Reshaping a minibinder for Schistosoma threonine--tRNA ligase

The target, from Schistosoma threonine--tRNA ligase: ASNHQCGLAVALNEKSLPPPPEFIKHREELWNKLKREYDGFVASQPRSPVQITLPDGTIVDGKAWETTPMEVAKNISKTLAEHAVIAKVNGELWDLLRPFEKNSSLEIYNFDHKDGRLFSV

The starting 88-residue minibinder: MKLKEIIRYIFIKPFLKRLKKKAKKIPKKHFKIIYEILKEKFGEERIPYYDPEKGVIIFYDFEDNLYVLKYNKKKKKTEFYKVKNEKN

This is the structural model for those sequences.
């Protein structure tokens, strides 16, 4: 899985690619296990009140381990929710469906070519 | 596994689903930030090719799938597709 694939894959429509790394073979079983463990952990957490601060200073009320960046995006606008790709929570990359854990700042990133903007609130 | 590693691992599928949904609207100039996100999620060793000038990123997910994200200059659209793993 080295230099061979890079030369072939340079958007020149190469169809033959090297095999994936060996360590990938059992990841689906691991994913299912870890997903179940995470969901169980989240389900056991108290739903404490949290405040989510947007870039303009607006504060959105939510609940720890329940409210997600996607939910906040939907409440701001349907367009933002539709175009969102990922968030930053307290400066860290944060998946849209991952619940907040504590009081947080939130930035939502989208890539809307039609608007020409990288980021939007 | 540590909680942070578990979170990184389990949210891959939702992220890739969103990326596929929005790919057509990704301008070439944003490929750098997408590369940085993919590097954090998968590690640089899973991204065998990255060319921001042409707008191409090629990477593996954790389930042996190989993906191409590339800017199609003729269509002026970014394309995201999974490559069928056709061995020998």
């Amino acid at each position: 899985a080295s230099n061979h694939q890079c030369g072939l894959a340079v958007a020149l429509n190469e169809k033959s690619l090297p095999p994936p790394p060996e360590f990938i073979k059992h990841r689906e079983e691991l994913w299912n296990k870890l997903k179940r463990e995470y969901d169980g952990f989240v389900a056991s957490q108290p739903r404490s009140p949290v405040q989510i601060t947007l870039p303009d200073g607006t504060i959105v009320d939510g609940k720890a381990w329940e409210t997600t960046p996607m939910e906040v995006a939907k409440n701001i606008s349907k367009t933002l929710a539709e175009h969102a790709v990922i968030a930053k929570v307290n400066g860290e990359l944060w998946d849209l469906l991952r619940p907040f854990e504590k009081n947080s700042s939130l930035e939502i990133y989208n890539f809307d070519h039609k608007d020409g903007r990288l980021f939007s609130v | 596994m540590k909680l942070k590693e578990i979170i990184r691992y389990i949210f891959i599928k939702p992220f890739l689903k969103r990326l596929k949904k929005k790919a057509k609207k990704i301008p070439k100039k944003h490929f750098k930030i997408i590369y940085e996100i993919l590097k954090e999620k998968f590690g640089e060793e899973r991204i065998p090719y990255y060319d921001p000038e042409k707008g191409v990123i090629i990477f593996y997910d954790f389930e042996d799938n190989l993906y191409v994200l590339k800017y199609n200059k003729k269509k002026k659209k970014t394309e995201f597709y999974k490559v069928k793993n056709e061995k020998n």

The binder's first helix lay against a target helix bearing Trp31, Leu34 and Tyr38, then ran past the target's Leu97, Asp95 and Val85. Its second helix covered target residues Leu93, Tyr109 and Phe111. All structures and binding effects here came from computation, not experiment. Each design changed binder residues in the current lead, initially the starting sequence.

K4N changed a first-helix lysine that only grazed the target's Glu92. In simulations, the variant bound about as favorably as the current lead, and it was set aside. Asn4 found no lasting partner, suggesting that neither side chain contributed much.

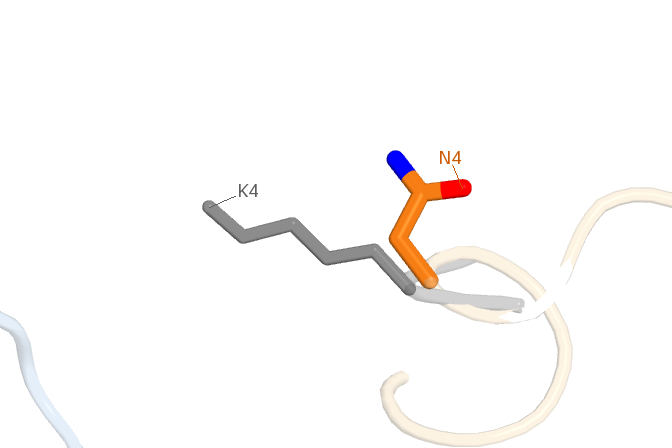
K4N, with the old binder overlaid on the new pose and no target residue near enough to draw; close-ups show old side chains gray, new ones orange and target residues blue. Only one of the repeated predictions is pictured each time, with dashes for its possible hydrogen bonds; the discussion ignores those that don't recur across predictions.

I7L altered a first-helix isoleucine resting on the target's Tyr38 and Arg98. Predicted binding decreased. Leu7 kept both partners, but the binder shifted, and its Tyr9 and Ile10 stopped packing against target Trp31. Isoleucine, which branches closer to the backbone, may seat this helix better.

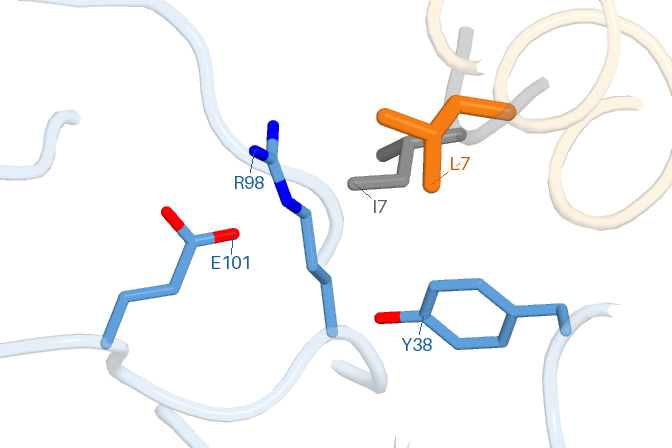
I7L beside target Tyr38, Arg98 and Glu101.

I7N+K25Y+F62D replaced Ile7 along with Lys25, which touched the target's Asp112, and loop residue Phe62, which brushed target Ile24 and Arg27. Modelled binding strength was lower than for the current lead. Asn7 kept the isoleucine's partners, Tyr25 lay on target His83, and Asp62 made a backbone hydrogen bond with Arg27. A polar residue against Tyr38 may have been costly, but no change was isolated.

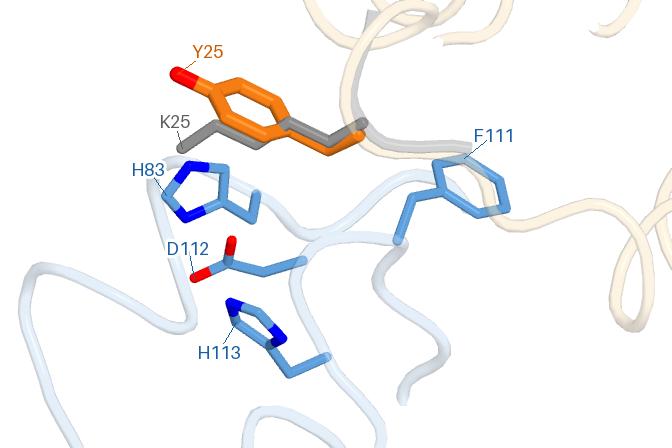
K25Y with target His83, Phe111, Asp112 and His113.

K70T changed a strand lysine with no persistent target contact. The modelled complex seemed about as tightly bound, so the lead stood. Thr70 touched the target's His4, and contacts gained and lost elsewhere may have balanced out.

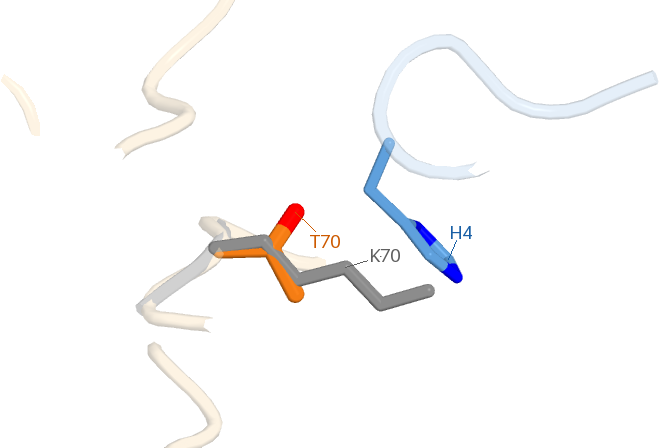
K70T near target His4, with the old binder overlaid on the new pose.

L3D replaced a first-helix leucine lying against the target's Tyr38 and Phe41. Versus the current lead, it was predicted to bind worse. Asp3 held neither ring, probably because a short, charged side chain prefers water to an aromatic surface.

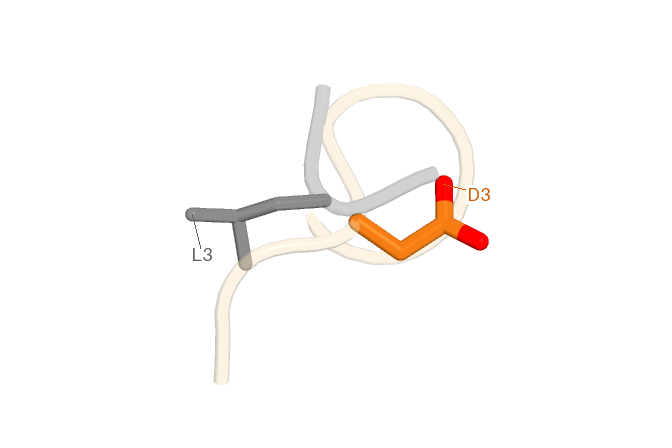
L3D, with the old binder overlaid on the new pose and no target residue near enough to draw.

I7F+I33K+D64N changed Ile7, second-helix Ile33, which sat on the target's Tyr109, Phe111 and Leu118, and strand residue Asp64, which skimmed target Pro20. The complex was predicted to form less readily. Phe7 still met Tyr38 and Arg98, and Asn64 reached Pro20 and Ile24, but Lys33 left its hydrophobic patch. Charge there may have hurt, as may the bulk at position 7.

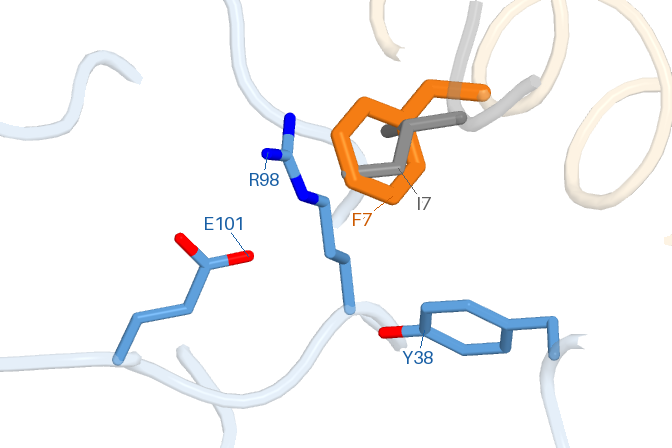
I7F beside target Tyr38, Arg98 and Glu101.

F11I+I26R+K29R changed first-helix Phe11, nestled among the target's Tyr38, Asp95, Leu97 and Arg98, loop residue Ile26, on target Phe111, and Lys29, just within reach of target Gly116. In simulations, the variant bound far less favorably. No reliable bound arrangement emerged. Removing a well-surrounded ring and charging a hydrophobic contact are both plausible causes.

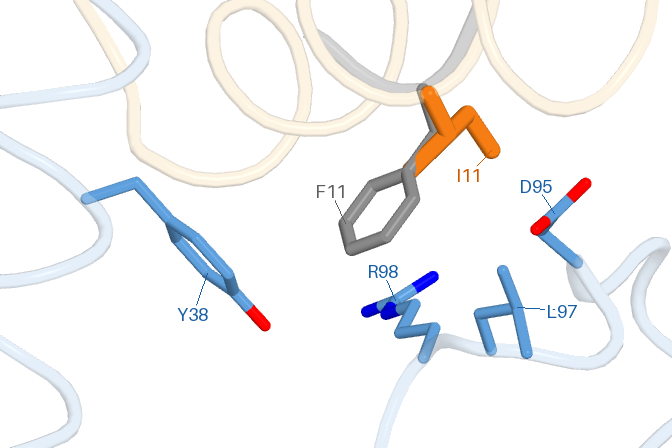
F11I with target Tyr38, Asp95, Leu97 and Arg98.

K41L replaced a second-helix lysine that formed a salt bridge with the target's Asp95. Predicted binding increased, and this design became the current lead. Leu41 settled against target Leu93, while the binder's Arg18 took over Asp95, trading backbone hydrogen bonds to target Ala81 and Glu82 for one to Val85. The gain plausibly came from adding hydrophobic contact while Asp95 still had a charged partner.

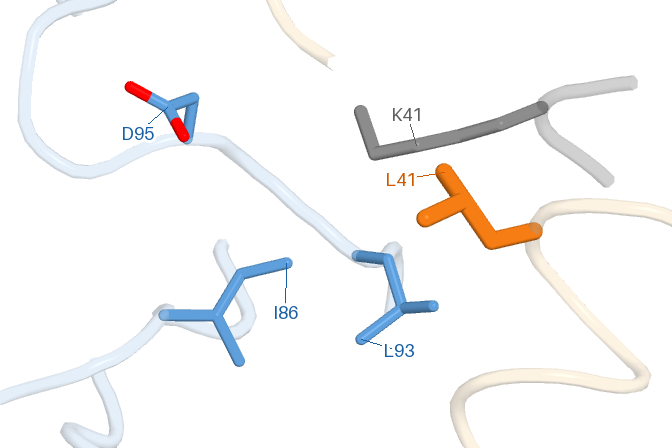
K41L with target Ile86, Leu93 and Asp95.

I12S changed a first-helix isoleucine that had no lasting contact with the target. Computed binding strength was higher than for the current lead, so the change was carried forward. Ser12 had no partner either. The binder shifted, but the contacts do not explain the gain.

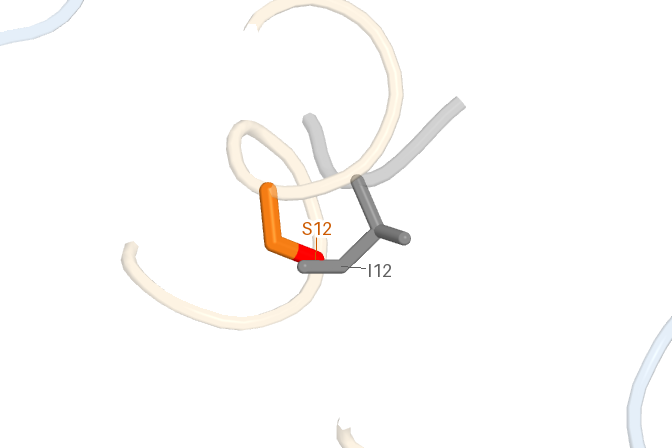
I12S, with no target residue near enough to draw.

I33Y revisited Ile33, which by then only brushed the target's Phe111 and Gly116. The modelled complex seemed about as tightly bound, and the change was not kept. Tyr33 made no stable contact, so there was probably little to lose here in this pose.

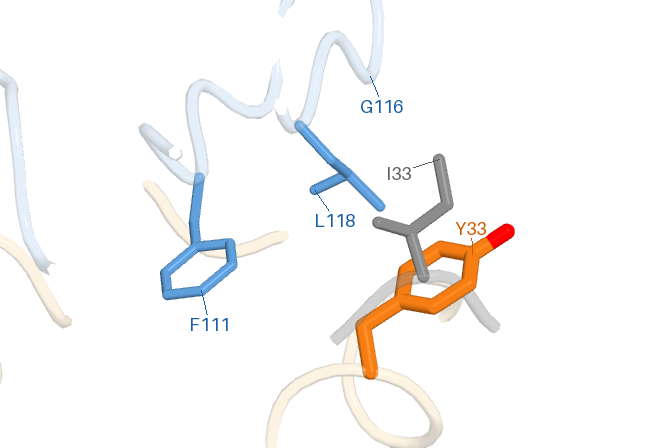
I33Y near target Phe111, Gly116 and Leu118.

K22R+H30F+P48K changed first-helix Lys22, against the target's His83 and Val85, second-helix His30, which touched target Gly116 and hydrogen-bonded to the backbone of Phe111, and strand residue Pro48, which had no steady partner. This design was predicted to bind better and became the current lead. Arg22 kept the lysine's contacts and added a hydrogen bond to His83, Phe30 lay against Phe111, and Lys48 stayed free. The binder's Leu19 also reached Val85. The hydrogen bond and the aromatic pairing could both have helped, but their shares are unknown.

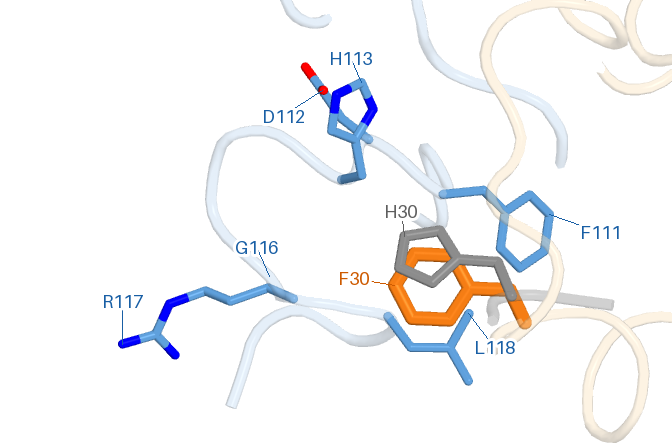
H30F with target Phe111, Asp112, His113 and Gly116 to Leu118.

I10D+P14L+K21H altered the first helix. Ile10 had packed against the target's Leu34, Lys35 and Tyr38, with a backbone hydrogen bond to Trp31; Pro14 had rested on target Leu97; Lys21 had no regular partner. The complex was predicted to form far less readily. Asp10 touched Trp31 and formed a salt bridge with Lys35, Leu14 met Asp95, and His21 stayed free. The binder's Phe11 slid off Tyr38 and Leu97 onto Ile86 and Leu93. The salt bridge apparently could not offset the disrupted hydrophobic packing, whichever change caused it.

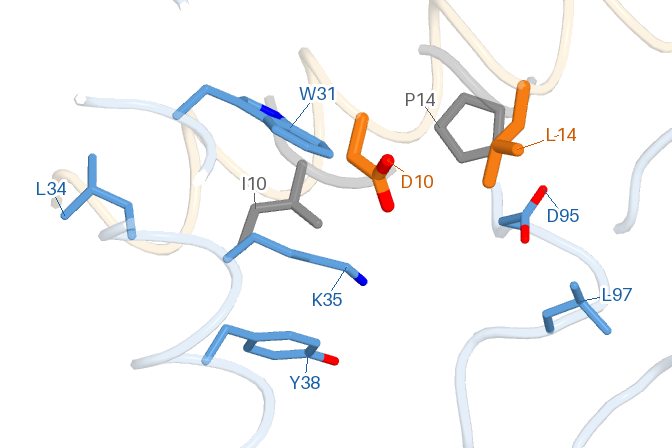
I10D and P14L with target Trp31, Leu34, Lys35, Tyr38, Asp95 and Leu97.

E86Q removed the charge from a loop glutamate near the binder's C-terminus that had no sustained target contact. In simulations, it bound about as favorably as the current lead and was left out. Gln86 also stayed unengaged, so this charge probably mattered little.

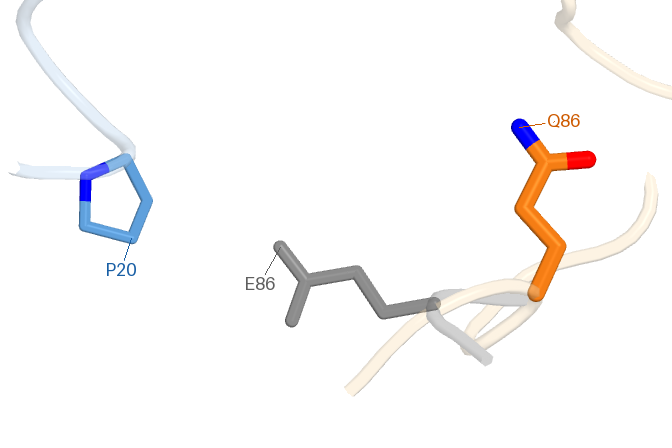
E86Q near target Pro20.

R22Y replaced the arginine that hydrogen-bonded to the target's His83 and lay against His83 and Val85. Predicted binding decreased. Tyr22 still touched His83 but hydrogen-bonded to the backbone of target Glu82, and both it and the binder's Leu19 lost Val85. A rigid ring seems less able than a long, flexible side chain to span this spot.

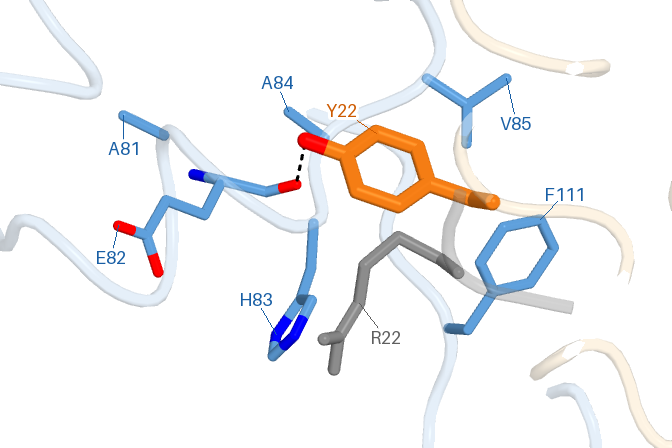
R22Y with target Ala81 to Val85 and Phe111.

I7L+P27V+L41F changed Ile7, on the target's Tyr38 and Arg98, loop residue Pro27, on target His113, and Leu41, now only lightly touching target Leu93. Modelled binding strength was far lower than for the current lead. The binder had no dependable placement. I7L had already been unfavorable alone, and a loosened loop or a bulkier residue at 41 may have compounded it.

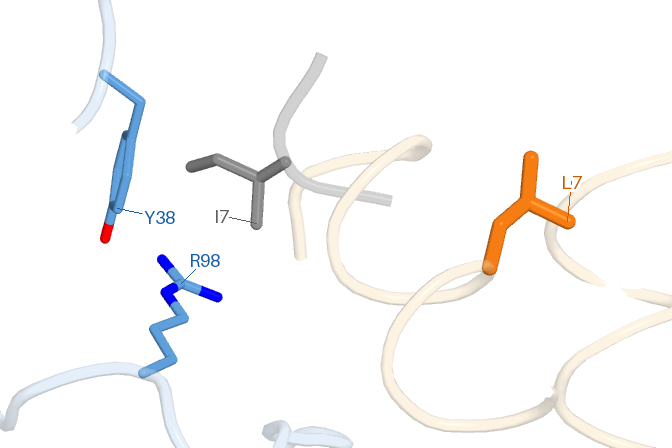
I7L by target Tyr38 and Arg98, with the variant overlaid on the earlier design's pose.

Y9F+R18H+R22Q changed Tyr9, on the target's Leu30, Trp31 and Leu34; Arg18, which paired with target Asp95, hydrogen-bonded to the Val85 backbone and touched Leu96; and Arg22, on target His83 and Val85. The modelled complex seemed far more loosely bound. No trustworthy pose was found. Shorter, largely neutral replacements probably could not reproduce the arginines' polar contacts, though the lost tyrosine hydroxyl may also have mattered.

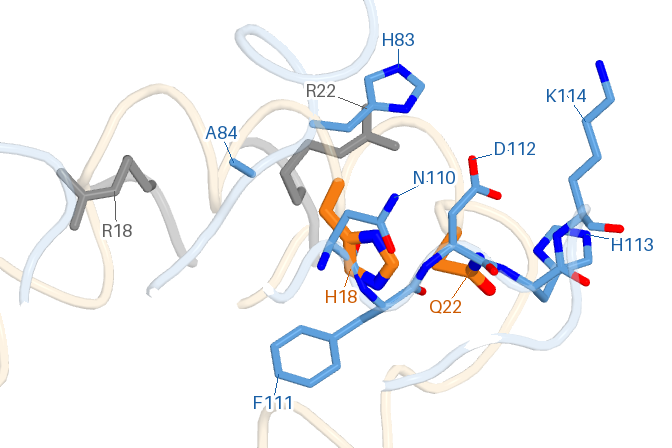
R18H and R22Q by target His83, Ala84 and Asn110 to Lys114, with the variant overlaid on the earlier design's pose.

The best design overall carried I12S+K22R+H30F+K41L+P48K and was predicted to bind far better than the start, with a confidently modelled interface.

Its sequence: MKLKEIIRYIFSKPFLKRLKKRAKKIPKKFFKIIYEILKELFGEERIKYYDPEKGVIIFYDFEDNLYVLKYNKKKKKTEFYKVKNEKN

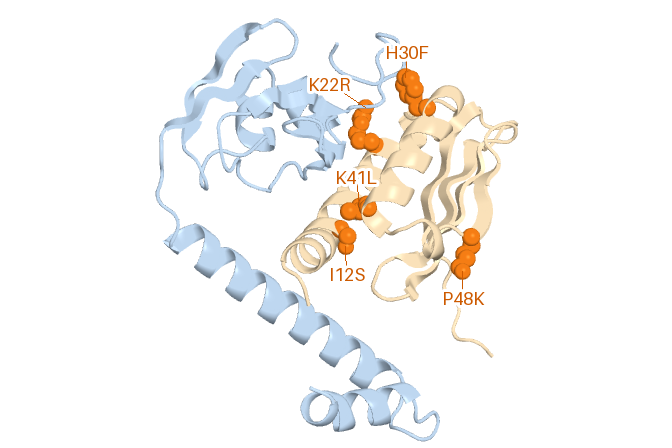
The final complex, with the target pale blue, the binder pale orange and side chains differing from the start as orange spheres.

For this target, the predictions favor hydrophobic side chains at binder positions 6, 7, 9, 10 and 11, covering the target's Trp31, Leu34, Tyr38 and Leu97, with isoleucine at 7 and the ring of Phe11 retained. Further along, they favor long, basic residues: Arg18 for the target's Asp95 and Val85 backbone, and Arg22 for its His83. The binder's Ile26, Phe30, Ile33 and Ile34 supply a nonpolar cover for target Phe111, while Ile37 and Leu41 suit the surface around target Leu93. Serine was preferred to isoleucine at 12, for unclear reasons.

The predictions argue against charge at hydrophobic contacts, even when it offers a salt bridge, and against replacing Ile7, shortening the arginines or putting tyrosine at 22. The evidence is clearest for the single changes at 3, 7 and 22; the other warnings rest on combined changes.